# Designing a minibinder against a plant repeat protein

A lone tryptophan sits among the tyrosines, leucines and scattered charges of a mostly helical surface. The surface belongs to the target, the pentacotripeptide-repeat region of a PRORP domain-containing protein from Pentapetalae.

Target sequence: MIGKSISSTVVSSNCIIQVMCNLGQWKEATRLLNEMVDRKIAPDVYTFSILVDALCKEGMVREARGFIEFMIQRGEEPDVVTYNTVMDGYCLQGRMDDALKVLDFMVVRNCAPNVVSYNILINGYWLCLVGRLQNAQELPNEMQANGHLPDLISYSTLLDDFCKNQHLEEAIALFEEIKDR

The binder is a 66-residue miniprotein with two helices.

Starting design: MSDDITEELDEIAEQLPFFFAFVEHVAENDDDDDDDDDDEEEALEIAKRLAIRMKSFVKRVEREEN

Nothing here is measured: every structure and every outcome is a computational prediction. Each candidate is made from the best design so far, called the parent, and compared with it. Substitutions are always in the binder.

## 1. Asp39 to Leu

With Asp39 changed to Leu in helix 2, predicted affinity increases. The starting design has no reliable position on the target, whereas this candidate settles into one. Leu39 makes no lasting contact with the target, so any benefit is probably indirect. It replaces the last of a long run of aspartates, and leucine may steady the helix by reducing charge repulsion and adopting helical geometry more readily. This candidate becomes the parent.

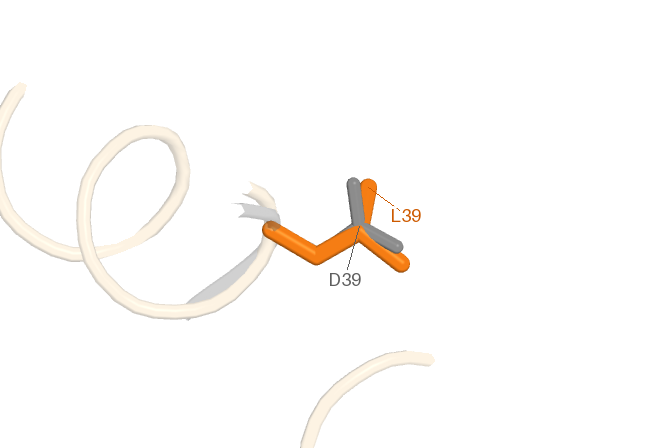
Asp39 to Leu, with the old side chain in gray and the new one in orange; target residues are blue in close-ups, but none is near enough to appear here. Dashes in these pictures mark polar contacts in a single prediction; a bond that most other predictions lack is treated as absent in the text.

## 2. Leu16 to Tyr, Glu24 to Arg

Changing Leu16 to Tyr and Glu24 to Arg, both in helix 1, gives a poorer predicted binder. In the parent, Leu16 rests against the target's Trp126, while Glu24 only grazes its Ser156. The candidate cannot be placed with confidence. A rigid ring may fit badly beside the tryptophan, or the charge reversal may be responsible, and this pair cannot separate the two explanations. The parent stays.

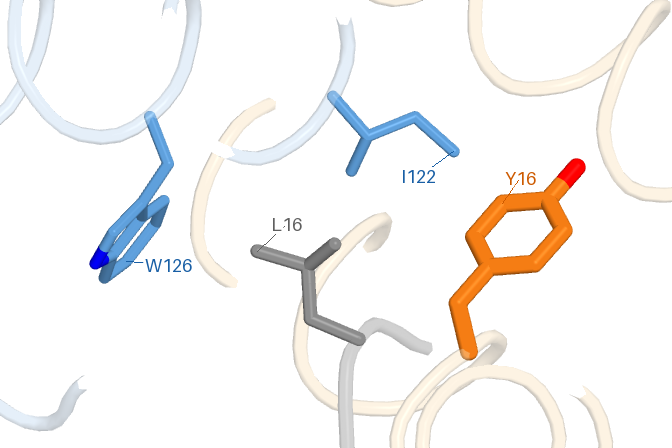
Leu16 to Tyr, overlaid on the parent's pose, with target Ile122 and Trp126.

## 3. Ala47 to Phe, Lys55 to Leu

Ala47 to Phe together with Lys55 to Leu is strongly disfavored by the calculation. Both sit in helix 2, where Ala47 lies against the target's Tyr118 and Lys55 against its Leu100 and Tyr125. After the change, no dependable binding arrangement emerges. Phenylalanine may need more room than the alanine position offers, while leucine gives up lysine's reach and charged tip. Neither is kept.

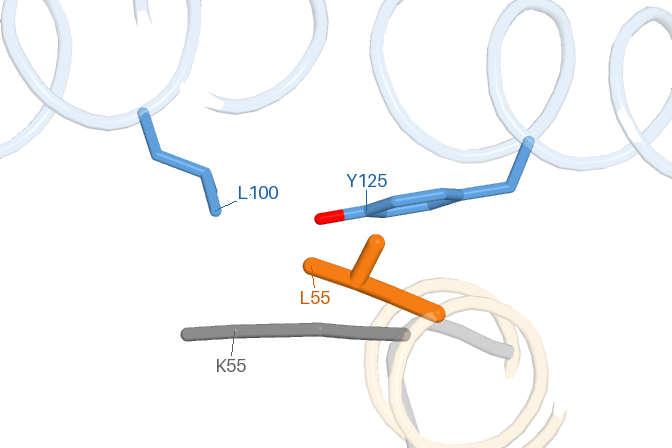
Lys55 to Leu, overlaid on the parent's pose, with target Leu100 and Tyr125.

## 4. Phe18 to Asn, Leu44 to Met

Predicted affinity decreases when Phe18 becomes Asn and Leu44 becomes Met. The parent sets Phe18, in helix 1, against the target's Leu159, and Leu44, in helix 2, against its Asn114, Val115 and Tyr118. The candidate's placement is uncertain. Asparagine is polar and a weak helix former, and methionine is more flexible than leucine, so either could loosen the fit. The parent is retained.

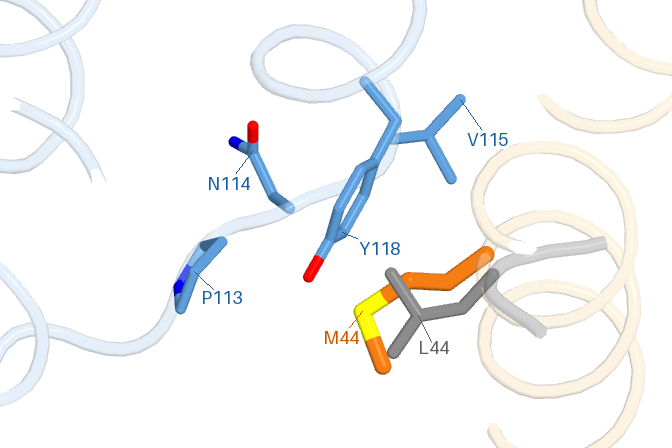
Leu44 to Met beside target Pro113, Asn114, Val115 and Tyr118.

## 5. Phe18 to Val, Leu44 to Ile

The combination of Phe18 to Val and Leu44 to Ile is predicted to be tolerated, with little change either way. The binder shifts, and Val18 meets the target's Leu174 where Phe18 met Leu159. Ile44 keeps leucine's partners, Asn114, Val115 and Tyr118. A branched hydrophobic side chain of the same size appears to serve at position 44, and position 18 can apparently do without a ring. With no gain, the parent stays.

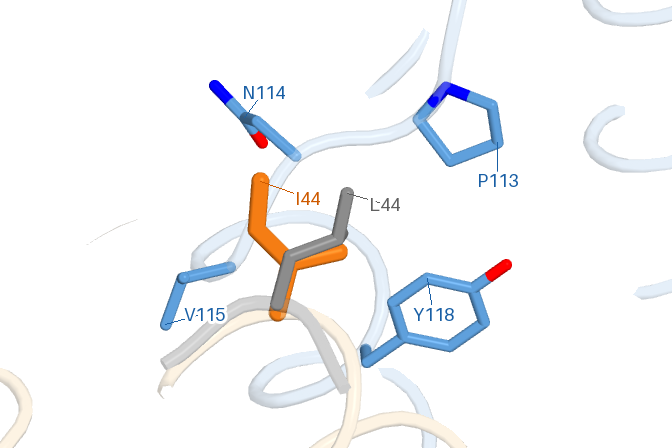
Leu44 to Ile, with the parent overlaid on the new pose, beside target Pro113, Asn114, Val115 and Tyr118.

## 6. Phe19 to Asn, Leu44 to Val

Phe19 to Asn with Leu44 to Val is predicted to be damaging. In the parent, Phe19 reaches from helix 1 to the target's Asn119 and Ile122, close to the patch that Leu44 covers. The candidate has no well-defined position. Both substitutions remove hydrophobic surface from the same region, which plausibly explains the loss, though their shares are unknown. Both are dropped.

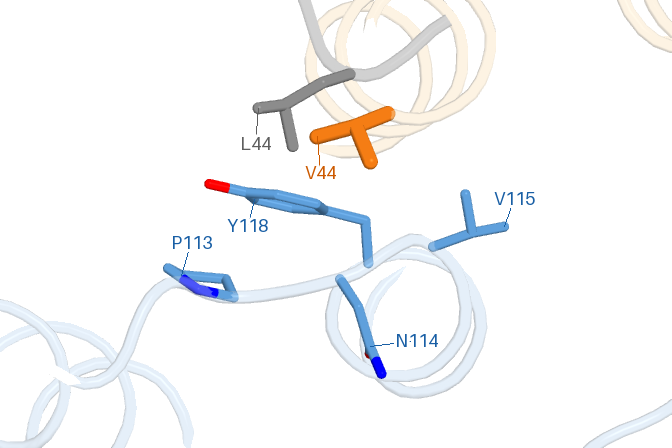
Leu44 to Val beside target Pro113, Asn114, Val115 and Tyr118.

## 7. Leu16 to Arg, Pro17 to Arg

Changing both Leu16 and Pro17 to Arg gives a better predicted binder. The binder moves on the target. Arg16 keeps leucine's contact with Trp126 and adds Ile122, while Arg17 lies against Phe162 where proline lay against Tyr155. Binder Phe19 also picks up the target's Val115.

Arginine's long, flexible chain and flat charged end can both lie along aromatic rings, perhaps more adaptably than the tyrosine tried at position 16. Removing proline also restores a backbone hydrogen bond donor within helix 1. The credit belongs to the pair, and both arginines enter the parent.

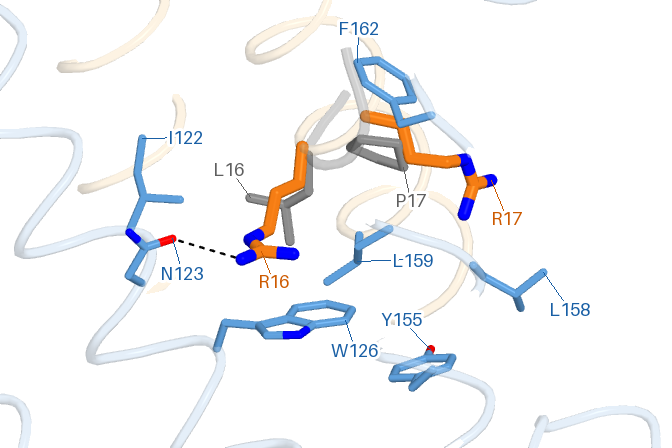
Leu16 to Arg and Pro17 to Arg, with target residues including Ile122, Trp126, Tyr155 and Phe162.

## 8. Lys48 to Arg

Lys48 to Arg, in helix 2, is disfavored by the calculation. Both side chains lie against the target's Tyr118 and carry the same charge, but the binder shifts. The contacts do not explain the loss, although arginine's broader tip may be harder to accommodate. Lys48 stays.

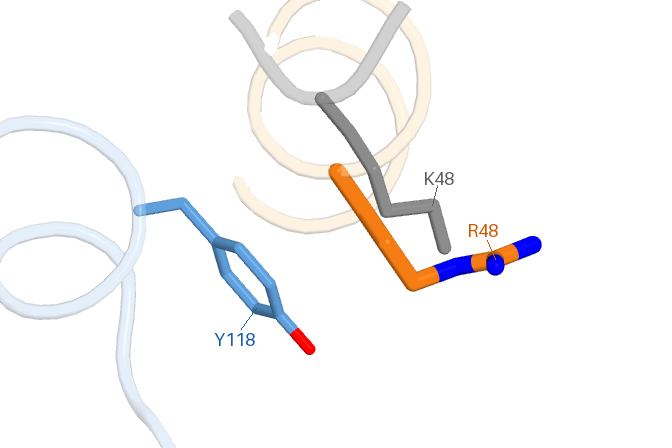
Lys48 to Arg beside target Tyr118.

## 9. Ala47 to Pro, Lys48 to Glu

When Ala47 becomes Pro and Lys48 becomes Glu, predicted affinity decreases sharply. These neighbors both lean on the target's Tyr118 in the parent, and the candidate fails to settle convincingly anywhere. Proline probably distorts the middle of helix 2, while glutamate shortens the side chain at position 48 and reverses its charge. Either could do harm, and neither is carried forward.

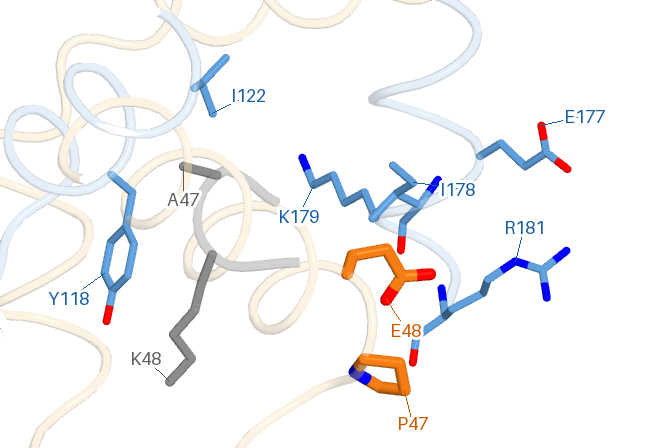
Ala47 to Pro and Lys48 to Glu, overlaid on the parent's pose, with target residues including Tyr118 and Ile122.

## 10. Phe22 to Pro

Phe22 to Pro makes a much poorer predicted binder. Phe22 has no persistent contact with the target, yet replacing it leaves the whole binder without a reliable placement. The likely cause is structural: proline interrupts the hydrogen bonding of helix 1, and losing the ring may also weaken the binder's own packing. The parent is unchanged.

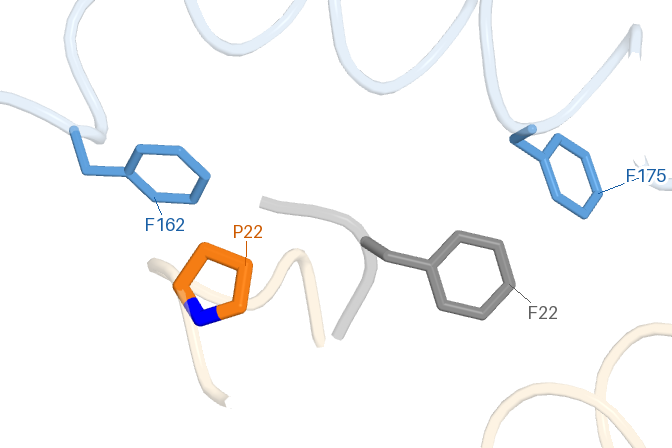
Phe22 to Pro, overlaid on the parent's pose, with target Phe162 and Phe175.

## 11. Ala43 to Tyr

The calculation strongly disfavors Ala43 to Tyr. Alanine, in helix 2, only brushes the target's Val115, and the much larger tyrosine does no more. The binder shifts, bringing its Phe20 onto the target's Asn119 but taking its Phe19 off both Val115 and Asn119. The added bulk seems to displace useful packing without supplying any of its own. Ala43 is retained.

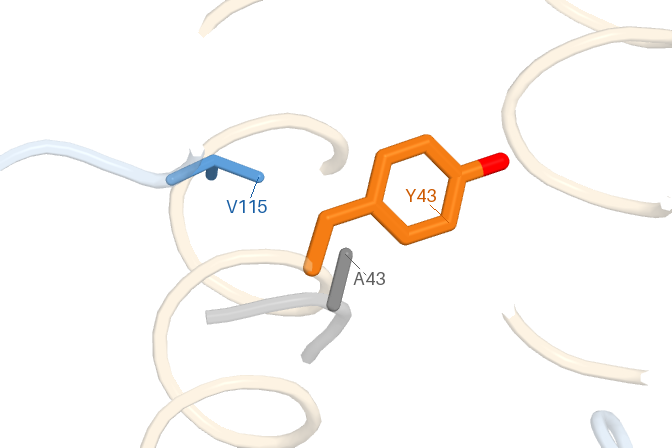
Ala43 to Tyr beside target Val115.

## 12. Thr6 to Lys

Thr6 to Lys, early in helix 1, is predicted to be advantageous. Threonine makes no regular contact with the target, while lysine just reaches its Glu138. So light a touch does not establish a salt bridge, but a positive charge near that glutamate may help a very acidic binder. Lysine also suits a helix better than threonine does. Lys6 joins the parent.

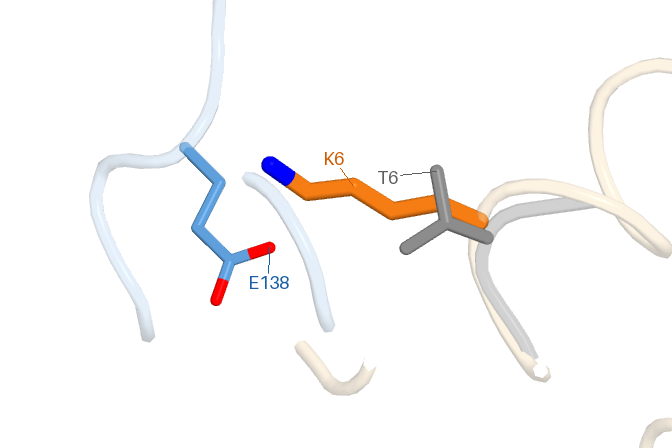
Thr6 to Lys, with the parent overlaid on the new pose, beside target Glu138.

## 13. Ala13 to Ile, Glu14 to Gln

Predicted affinity increases with Ala13 changed to Ile and Glu14 to Gln. Ala13 rests on the target's Trp126, and Ile13 extends that contact to Glu142 and Met143. Neither Glu14 nor Gln14 engages the target consistently. As the binder adjusts, its Leu9 leaves Trp126 for Pro140 and Met143, and its Arg16 releases Ile122. Binder Asp10 also comes near the target's Glu142, a potentially repulsive pairing.

Isoleucine plausibly fills spare room beside the tryptophan, and glutamine removes a negative charge, but neither is tested alone. Both pass into the parent.

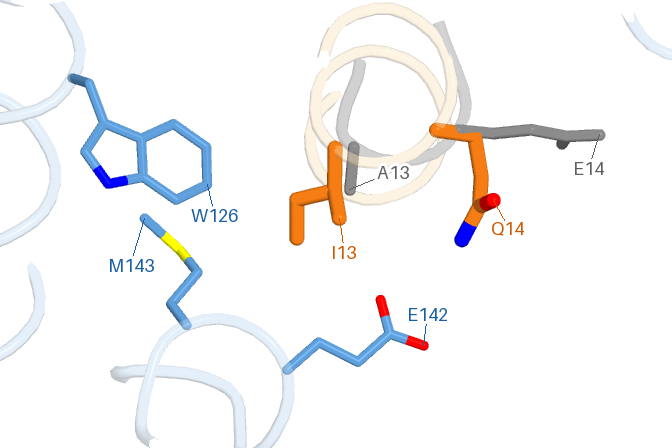
Ala13 to Ile and Glu14 to Gln, with the parent overlaid on the new pose, beside target Trp126, Glu142 and Met143.

## 14. Lys55 to Arg

Lys55 to Arg leaves predicted affinity essentially unchanged. Arginine lies against the target's Leu100 and Tyr125 just as lysine does. Both offer a long hydrocarbon stem with a positive end, which may be what this position needs. The parent keeps Lys55.

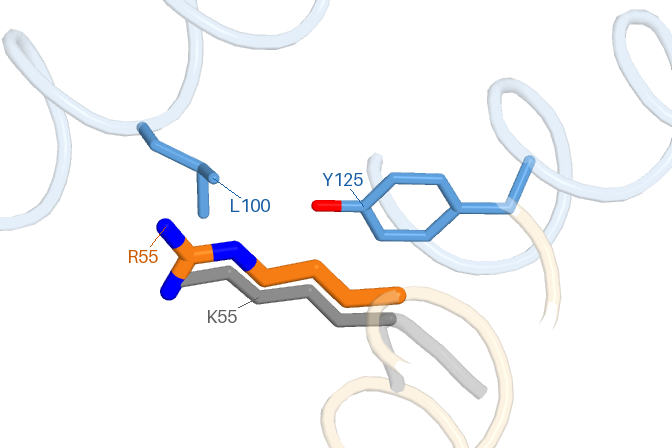
Lys55 to Arg beside target Leu100 and Tyr125.

## 15. Phe20 to Ala, Val23 to Gln

Phe20 to Ala combined with Val23 to Gln is predicted to be severely damaging. Phe20 lightly touches the target's Asn119 and Asn123, and alanine loses that reach. Gln23 skims Val115 and Asn119, where valine had no stable contact. The binder shifts, and its Phe19 loses Val115. These two hydrophobic residues of helix 1 may support the fold or help position Phe19, though their roles cannot be separated. The parent stays.

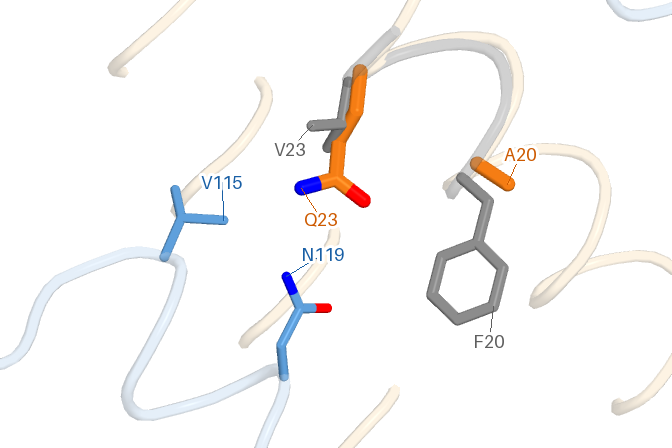
Phe20 to Ala and Val23 to Gln, with the parent overlaid on the new pose, beside target Val115 and Asn119.

## 16. Ala47 to Leu

With Ala47 changed to Leu, predicted affinity decreases steeply. In the current parent, alanine only grazes the target's Tyr118 and Ile122, while leucine presses against Val115 and Ile122. The binder moves, however, and its Phe19 loses Val115 and Asn119. Its Asp10 also moves away from the target's Glu142, which evidently does not compensate.

Leucine appears to compete for the space that Phe19 uses. This single substitution suggests that position 47 needs a small, helix-compatible residue, in keeping with the losses in candidates carrying Phe or Pro there. Ala47 stays.

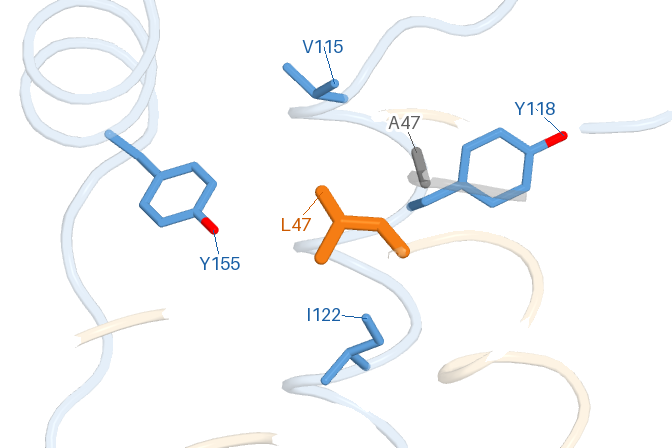
Ala47 to Leu among target Val115, Tyr118, Ile122 and Tyr155.

## 17. Lys48 to Val, Lys55 to Val

Replacing both Lys48 and Lys55 with Val yields a far poorer predicted binder. Val48 keeps the target's Tyr118 and adds Ala171. Val55 keeps Tyr125 but trades Leu100 for Phe175 and Ile178. In the shifted arrangement, binder Phe20, Val23 and Ala51 meet the target's Pro150, Tyr155 and Phe175, respectively, and binder Asp10 leaves the target's Glu142.

The new hydrophobic contacts bring no net benefit. Valine is short, uncharged and a modest helix former, so the pair may undermine the original seating of helix 2. Both lysines are retained.

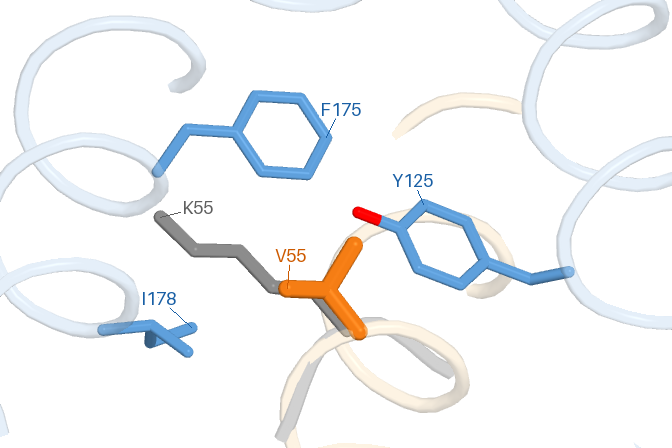
Lys55 to Val, with the parent overlaid on the new pose, beside target Tyr125, Phe175 and Ile178.

## 18. Phe18 to Gln

Phe18 to Gln is neither favored nor disfavored by the calculation. Phe18 now rests on the target's Ile172 and Phe175, whereas glutamine finds no lasting partner. The binder shifts, and its Asp10 and Ile13 both move away from the target's Glu142. Relief of charge repulsion might offset the lost packing, but together with the earlier valine result, this suggests the ring is dispensable. The parent stays.

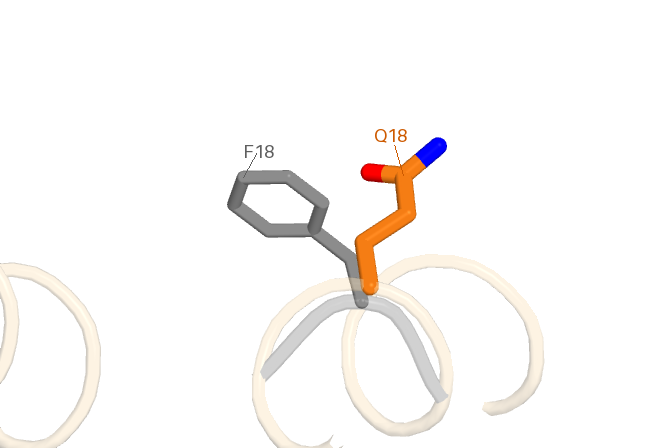
Phe18 to Gln, with the parent overlaid on the new pose and no target residue near enough to be drawn.

## The best design and what the target wants

The best design is candidate 13, which carries Thr6 to Lys, Ala13 to Ile, Glu14 to Gln, Leu16 to Arg, Pro17 to Arg and Asp39 to Leu. It is a far better predicted binder than the start, and its interface is modelled with confidence.

Final design: MSDDIKEELDEIIQQRRFFFAFVEHVAENDDDDDDDDDLEEEALEIAKRLAIRMKSFVKRVEREEN

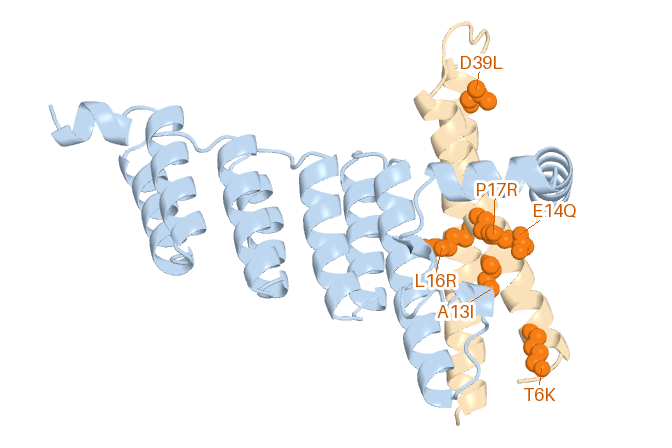
The final complex, with the target in pale blue, the binder in pale orange and the side chains that differ from the start as orange spheres.

The predictions favor a binder that surrounds the target's Trp126 and covers the neighboring hydrophobic surface. On helix 1, they favor branched, hydrophobic Ile13 and long, flexible Arg16 beside the tryptophan, each introduced with a neighboring substitution. Binder Leu9 covers the target's Leu133, Pro140 and Met143. Binder Met1 lies against Leu133 and Glu138 and forms a backbone hydrogen bond to the latter, near which a lysine at position 6 is favored. A large hydrophobic residue seems important at position 19, since several of the worst candidates pull Phe19 off the target's Val115. Position 18 is more permissive.

On helix 2, the predictions favor Leu or Ile at position 44, lysine at 48 against the target's Tyr118, and Lys or Arg at 55 against its Leu100 and Tyr125. Binder Leu50, Met54, Phe57 and Val58 form a hydrophobic strip over the target's Ile122, Tyr125, Trp126 and Leu129. Beyond it, binder Lys59 forms a salt bridge with the target's Asp97, and binder Glu62 and Glu65 do so with its Arg132. These strip and salt-bridge positions are never varied, so their importance is inferred from the structure alone.

The predictions disfavor bulk at positions 43 and 47, proline within the helices, arginine at 48, replacing the lysines at 48 and 55 together with valine, and stripping the hydrophobic side chains from positions 20 and 23 together. They favor added contacts only where the binder's existing grip around Val115, Tyr118 and Trp126 is preserved.